A proline set in a helix is the landmark of this site, which lies on an alkyl sulfatase C-terminal domain-containing protein from Kocuria turfanensis. The binder is a nanobody. Every structure and binding effect here is predicted by computation, and none is an experimental finding.

Target: MLAQLTPDQLFDALAVRVDGPRCWHEHLVLELDLTDTGARYRLELRNGVLTHTVAAPGARADAVLHLPAAALPRIAGTVADPAALTAAGVVVDGDVGAVGRLLAALEAPDPGFAIVTP

Starting nanobody: QVQLVESGGGLVQAGGSLRLSCAASGSNFRINAMGWYRQAPGKQRELVAVIYFEVYTKYADSVEGRSTISSDNAKNTVYLQLSSLKPEDTAVYYCNAVLQSLRTRAGPYEYWGQGTQVTVSS

This is the structural model for those sequences.
């Protein structure tokens, strides 16, 4: 269950969801600042692979997300309506579009529909 | 203070199309989400389409394939193109935005437009 995962386990689960063919050309770095715990993580999407580390002080990121740790499972699941985004309390500094591009890379195809390309 | 200004509603025949637009006025904010809800008489307000973080789009199942949401981020404006309209699409359409103040550390704020009526005749 997502709510019982540590941040590291959650980020590993997110990495499994990355659709490499859709994002192999992307190179983006997000920093996650967990406002309730003080922990900071660096997520990097590069070559179709999402990796994470503890954020180093002063390291460059395209965007910084500030959110409580309890909000992580909501981001890992599905982005709900705008009201749910407000309730999660997510604040973004920097390149907002980088956040959107990461979310797009995590979007799975509709379940139960197999796409066979020519 | 932020205002959402909607336009493009009206009366249209079934099978027709409409383009709704919504502009967020004001300054010193970032747009975390912007999109559209609708409410038919006697029903709960429901999501139609939204753009998150300038890029990531989601649609309600009822309009998927018949709608396109797009944005002009330089103008803080979002557009909803509705096509193949059906009588059940009749509703008041409300612009919704979640804006992050650049000047405050309080959580993001949610804003609503006044609504624009879309009526689809059979």
């Amino acid at each position: 269950m997502l709510a019982q995962l540590t941040p590291d386990q959650l980020f590993d689960a997110l990495a499994v969801r990355v659709d490499g063919p859709r994002c192999w050309h992307e190179h983006l770095v997000l920093e996650l600042d967990l406002t309730d715990t003080g922990a900071r993580y660096r997520l990097e999407l590069r070559n179709g692979v999402l990796t994470h580390t503890v954020a180093a002080p002063g390291a460059r990121a395209d965007a910084v997300l500030h959110l409580p740790a309890a909000a992580l499972p909501r981001i890992a699941g599905t982005v709900a309506d705008p009201a749910a985004l407000t309730a999660a309390g997510v604040v973004v500094d920097g390149d907002v579009g980088a956040v959107g591009r990461l979310l797009a890379a995590l979007e799975a195809p509709d379940p139960g529909f197999a796409i066979v390309t020519p | 203070q932020v205002q959402l200004v909607e336009s493009g509603g009206g009366l249209v025949q079934a099978g027709g199309s409409l383009r709704l637009s919504c502009a967020a006025s004001g300054s010193n904010f970032r747009i975390n989400a912007m999109g559209w809800y609708r409410q038919a008489p006697g029903k709960q307000r429901e999501l139609v389409a939204v753009i998150y973080f300038e890029v990531y789009t989601k649609y309600a199942d009822s309009v998927e394939g018949r709608s396109t949401i797009s944005s002009d981020n330089a103008k803080n404006t979002v557009y909803l193109q509705l096509s193949s309209l059906k009588p059940e699409d009749t509703a008041v359409y409300y612009c919704n935005a979640v804006l992050q103040s650049l000047r405050t550390r309080a959580g993001p704020y949610e804003y609503w437009g006044q609504g624009t009526q879309v009526t689809v005749s059979s």

Numbering runs sequentially along each chain, without an antibody scheme. The proline is target Pro82, and the site extends across Leu85, a strand carrying Val92, and a helix from Val96 to Ala104. Each step changes nanobody residues and is compared with the current lead, initially the starting design.

Q: In CDR2, Glu54 rests against target Val96, Val55 against Gly100 and Arg101, and Tyr56 against Val79, Leu103, Ala104 and Glu107. What does E54D/V55L/Y56H do?

A: It is predicted to impair binding severely, leaving no reliable pose. Reshaping three neighbours together may spoil the loop's fit along the helix.

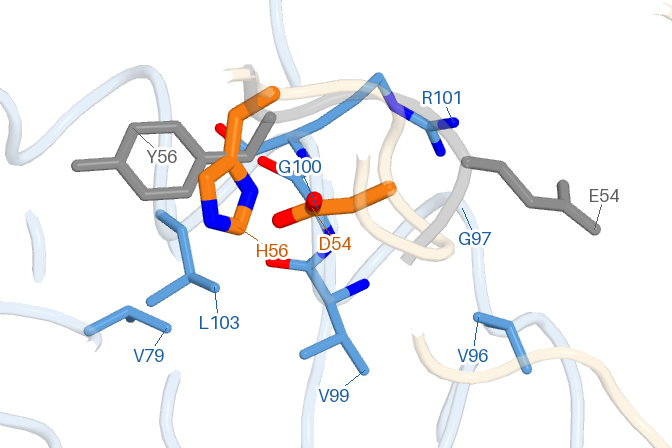
Y56H and E54D overlaid on the earlier pose near target Val96 and Leu103, with old side chains gray, new ones orange and target residues blue. Dashes in these pictures mark polar contacts in a single prediction; the text goes by what most predictions agree on, which may be fewer bonds.

Q: Ala33 touches target Pro82, while Phe53 nestles among Leu85, Val92, Val96, Val99 and Leu103. How does A33R/F53M fare?

A: The model predicts greatly impaired binding and cannot place the nanobody with confidence. A long, charged arginine may not fit beside the proline, and methionine gives up a ring.

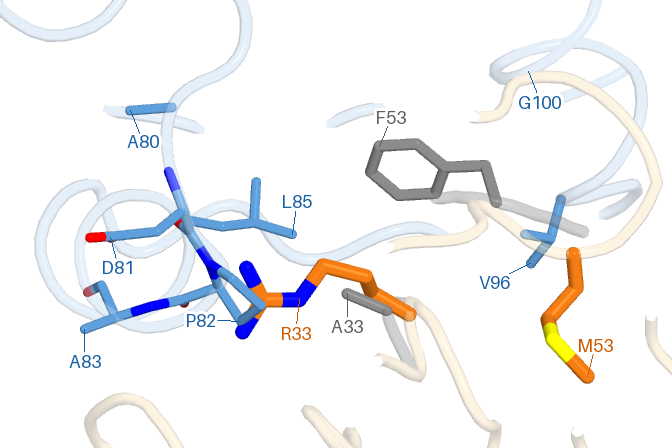
F53M and A33R overlaid on the earlier pose near target Pro82 and Leu85.

Q: Tyr52 covers target Val79, Asp81, Pro82 and Leu85, Val55 meets Gly100 and Arg101, and Glu110 grazes Ala83 and Thr86. What follows from Y52K/V55L/E110R?

A: Predicted binding is badly impaired, with no trustworthy pose. Burying lysine's charge against a largely nonpolar surface is one possible cost.

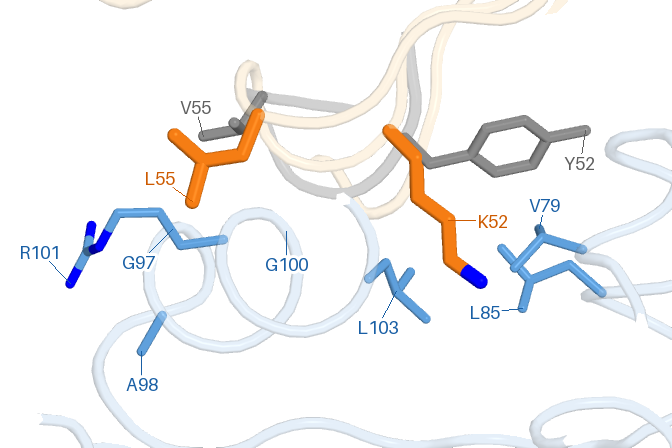
Y52K and V55L overlaid on the earlier pose near target Leu85 and Gly100.

Q: Phe53 occupies its hydrophobic pocket, and Asn96 brushes target Pro82. What about F53L/N96V?

A: This pair is predicted to impair binding sharply, and the placement becomes uncertain. Leucine is hydrophobic too, but may fill the pocket less well than a broad ring.

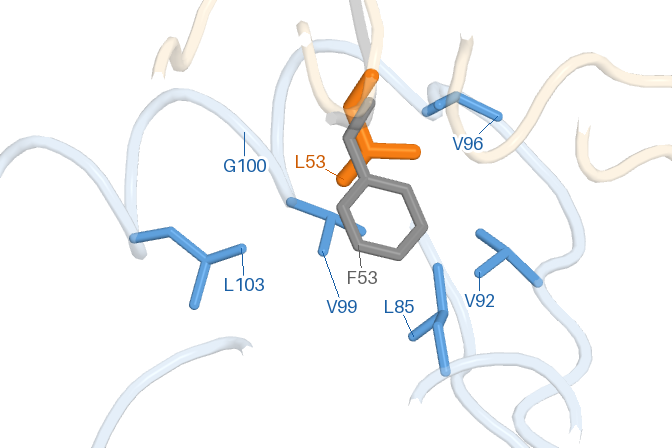
F53L overlaid on the earlier pose among target Leu85, Val92 and Leu103.

Q: Arg30 hydrogen-bonds to the backbone of target Val92, Ile31 skims Val96, and Phe53 sits between those valines. Where does R30S/I31L/F53T lead?

A: To a large predicted impairment, with no dependable pose. Serine probably cannot reach as arginine does, and threonine would leave much of the pocket empty.

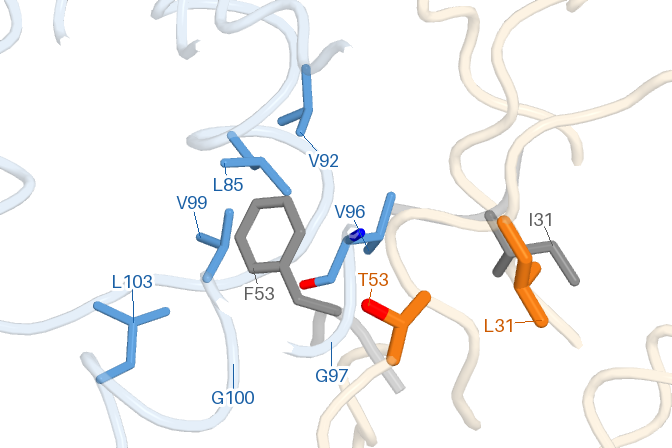
F53T and I31L overlaid on the earlier pose near target Val92 and Val96.

Q: Lys58 lightly touches target Val79, and Phe53 has its five-sided ring of nonpolar neighbours. What happens with F53Q/K58W?

A: Binding is predicted to be heavily impaired, and no convincing complex emerges. Glutamine's amide would find few hydrogen-bond partners there, though tryptophan's bulk could also contribute.

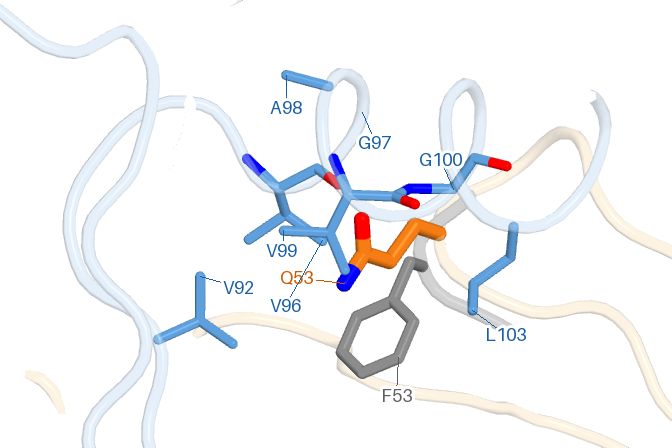
F53Q overlaid on the earlier pose near target Val96 and Val99.

Q: Val50 leans on target Pro82, Tyr56 lies by Leu103 and Glu107, and Ala106 has no lasting contact. What comes of V50L/Y56F/A106W?

A: The prediction is strongly impaired binding, without a secure pose. Leucine may crowd the proline, but the contacts do not single out a cause.

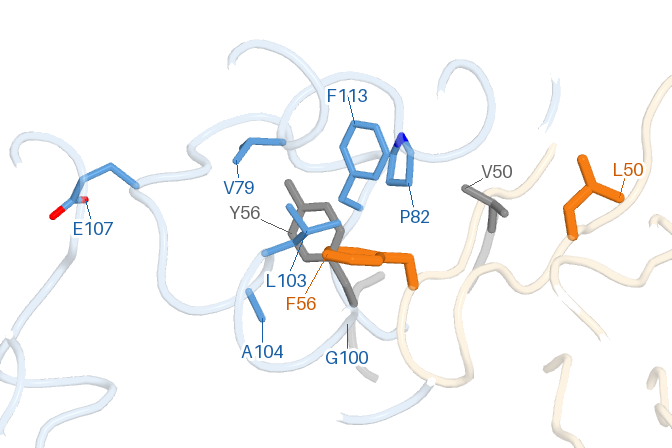
Y56F and V50L with target Pro82, Leu103 and Glu107.

Q: Tyr52 spans the target from Val79 to Leu85, and Val55 sits against Gly100 and Arg101. How does Y52M/V55T do?

A: It is predicted to improve binding and becomes the current lead. Met52 contacts target Ala80 and Leu85, and Tyr56 also reaches Ala80. Thr55 hydrogen-bonds to the backbone of target Gly97 and Arg101. Threonine keeps valine's shape while adding a hydroxyl, which plausibly suits backbone left accessible by glycines, although either change could supply the gain.

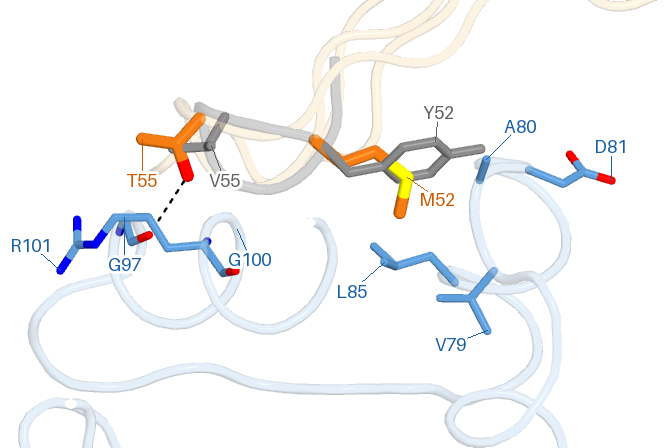
Y52M and V55T with target Ala80, Leu85, Gly97 and Arg101.

Q: Tyr56 now contacts target Ala80, Gly100, Leu103 and Ala104, and Lys58 also meets Ala80. What does Y56F/K58V bring?

A: A steep predicted impairment, with the pose left in doubt. Phenylalanine loses only a hydroxyl while valine loses lysine's reach and charge, and their effects cannot be separated.

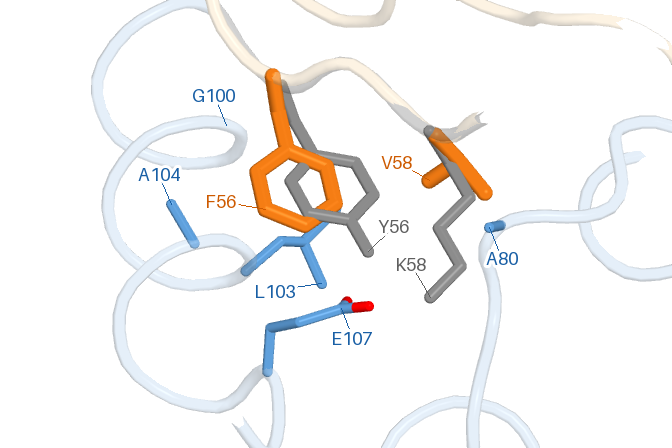
Y56F and K58V overlaid on the earlier pose near target Ala80 and Leu103.

Q: Phe53 and Tyr56 both touch target Leu103. What is the effect of F53G/Y56H?

A: Modelled binding is severely impaired, and no pose is credible. Glycine would vacate the pocket and may loosen the loop.

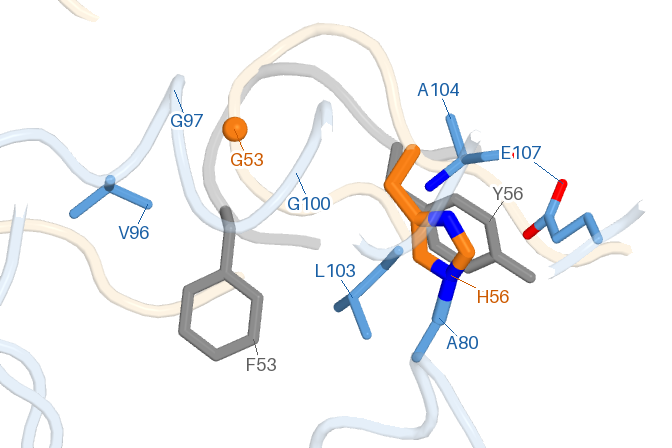
Y56H and F53G with target Val96, Gly100 and Leu103.

Q: Phe53 fills the pocket, Asn96 grazes target Pro82, and Pro108 lies against Gly89 and Val90. And F53N/N96I/P108F?

A: These are predicted to impair binding greatly, leaving the arrangement unresolved. Asparagine is small and polar for that pocket, and losing the proline may reshape CDR3.

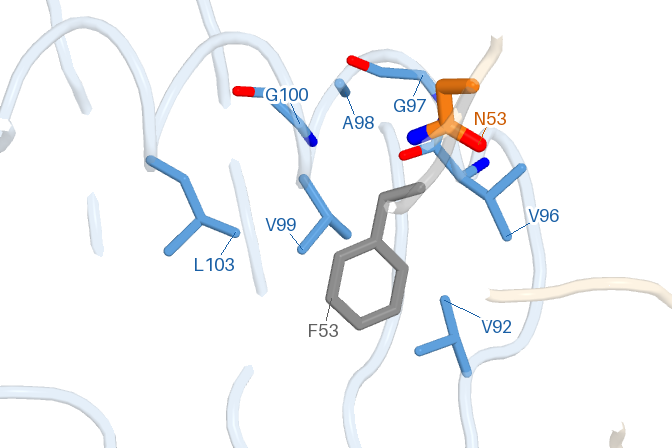
F53N overlaid on the earlier pose near target Val92, Val99 and Leu103.

Q: Asn32 brushes target Val90, Met52 contacts Ala80 and Leu85, and Tyr109 has no regular partner. What results from N32L/M52I/Y109Q?

A: Predicted binding improves, so this becomes the current lead. Leu32 settles against target Val92, whereas Ile52 and Gln109 make only glancing contacts. Lys58 gains a hydrogen bond to the backbone of target Thr78, though Tyr56 leaves Ala80 and Glu54 approaches the like-charged Asp95. Leucine extending the hydrophobic patch is a plausible explanation, but it is not tested alone.

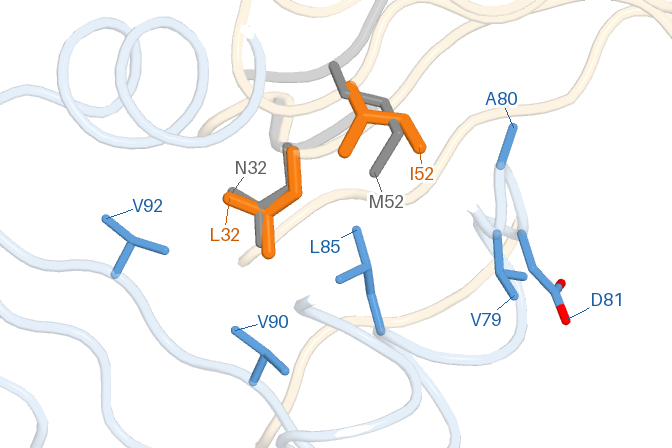
M52I and N32L with target Leu85, Val90 and Val92.

Q: Asn96 skims target Pro82, and Gln109 skims Thr86. How does N96F/Q109T compare?

A: Predicted binding is essentially unchanged, and the current lead stays. Phe96 rests on target Pro82, but Ala33 loses its contact there. Thr109 has no stable partner, while Glu110 hydrogen-bonds to target Thr86. The gains and losses may simply cancel.

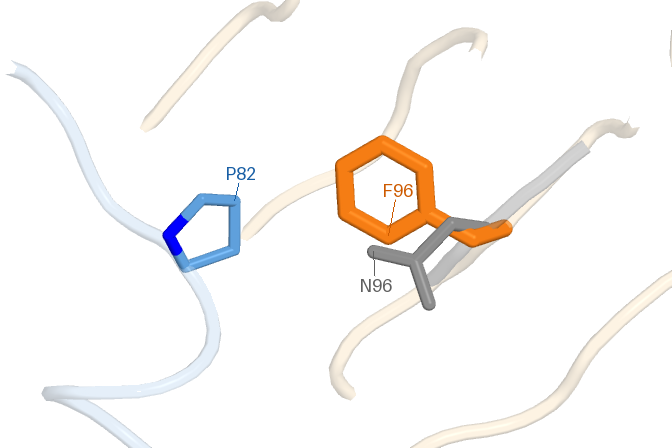
N96F beside target Pro82.

Q: Arg30 and Lys58 hydrogen-bond to the target backbone at Val92 and Thr78 respectively, and Phe53 is in its pocket. What does R30V/F53Y/K58W do?

A: It is predicted to impair binding. Tyr53 keeps the same neighbours, but Val30 and Trp58 only graze target Val96 and Ala80. Losing those backbone bonds is a likely cost, and burying tyrosine's hydroxyl may add to it.

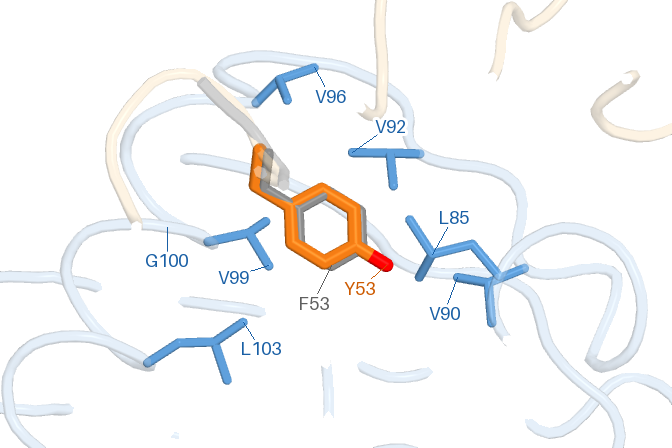
F53Y among target Leu85, Val92, Val96 and Leu103.

Q: Tyr56 lies along target Gly100, Leu103 and Ala104 and hydrogen-bonds to Glu107, while Ala106 brushes Val91. What about Y56V/A106F?

A: The model predicts about the same binding, so the current lead stands. Val56 retains target Gly100 and Leu103, and Phe106 finds no consistent partner. Thr55 loses its backbone bonds and Phe53 loses target Val92, while Val98 gains Thr86. The contacts do not explain the tie, but tyrosine appears dispensable in this setting.

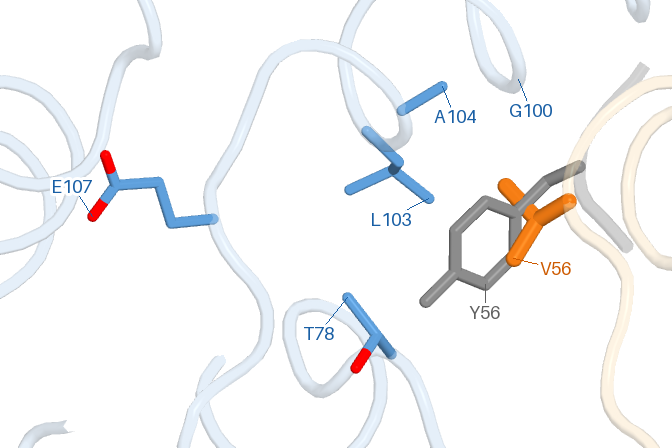
Y56V with target Gly100, Leu103 and Glu107.

Q: With Phe53 in the pocket and Pro108 against target Gly89 and Val90, what follows from F53I/P108F?

A: A large impairment is predicted, and the nanobody finds no assured position. Branched isoleucine may be the wrong shape, or CDR3 may need its proline.

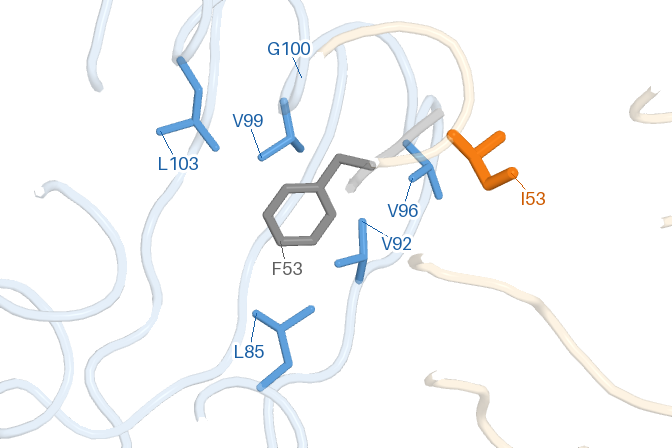
F53I overlaid on the earlier pose among target Leu85, Val96 and Leu103.

Q: Ile52 lightly touches target Ala80, Asp81, Leu85 and Gly100, and Thr57 makes no sustained contact. How does I52M/T57P fare?

A: The pair is predicted to improve binding and becomes the current lead. Met52 fits against target Pro82 and Leu85. Leu32 gains target Val96 and Val98 gains Leu85 and Thr86, while Ala33 leaves Pro82. Flexible methionine may follow this surface better than isoleucine, and Pro57, still without a steady contact, could help by stiffening CDR2.

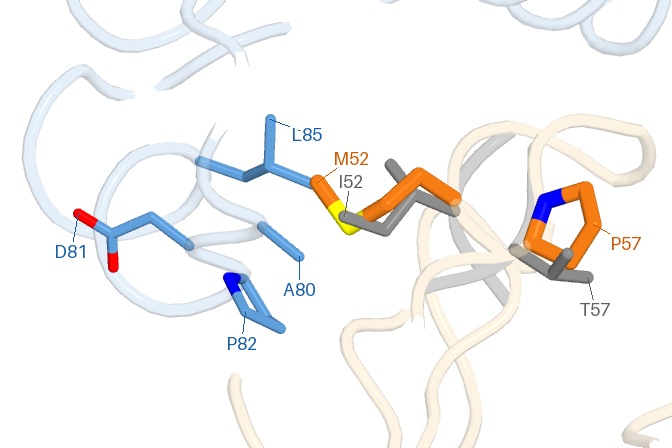
I52M and T57P with target Pro82 and Leu85.

Q: Phe53 holds the pocket, and Tyr56 contacts target Gly100, Leu103 and Ala104. What comes of F53M/Y56M?

A: Predicted binding is impaired. Met53 stays in the pocket but trades target Leu103 for Gly100. Met56 keeps tyrosine's contacts and adds target Glu107, and Ala33 regains Pro82. Since position 56 has tolerated valine, the missing ring at 53 is the likelier cause.

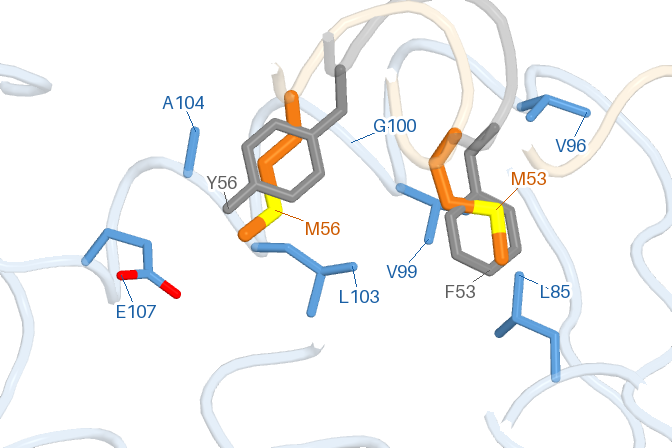
F53M and Y56M with target Val96, Leu103 and Glu107.

The best design overall comes from the I52M/T57P step. It carries N32L/Y52M/V55T/T57P/Y109Q, has a confidently modelled interface, and is predicted to bind far better than the start.

Final nanobody: QVQLVESGGGLVQAGGSLRLSCAASGSNFRILAMGWYRQAPGKQRELVAVIMFETYPKYADSVEGRSTISSDNAKNTVYLQLSSLKPEDTAVYYCNAVLQSLRTRAGPQEYWGQGTQVTVSS

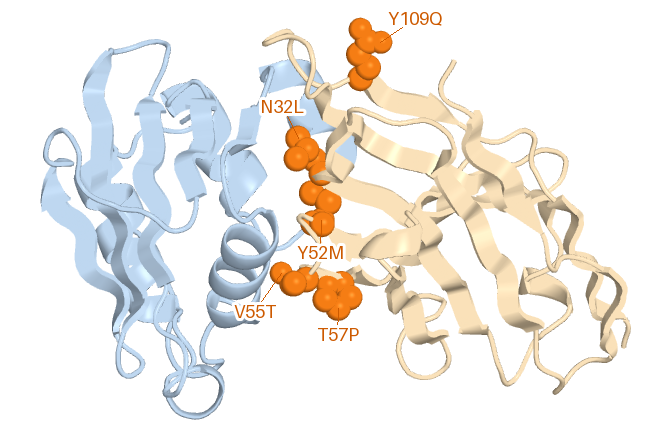
The final complex, with the target pale blue, the nanobody pale orange and side chains that differ from the start as orange spheres.

For this target, the predictions favor phenylalanine at nanobody position 53, among target Leu85, Val92, Val96, Val99 and Leu103. Every design replacing it fares worse, although each carries other changes too. Around it they favor nonpolar side chains: Leu32 against target Val92 and Val96, Met52 and Val98 against Pro82 and Leu85, and Pro108 against Gly89 and Val90. Position 56 seems less exacting, with tyrosine or valine covering target Leu103.

The favored polar contacts mostly reach target backbone: Arg30 and Gln100 to Val92, Thr55 to Gly97 and Arg101, and Lys58 to Thr78. Nanobody Arg105 adds a salt bridge to target Asp93. The predictions argue against small or polar residues in the pocket, positive charges crowded beside target Pro82, and giving up the reach of Arg30 and Lys58.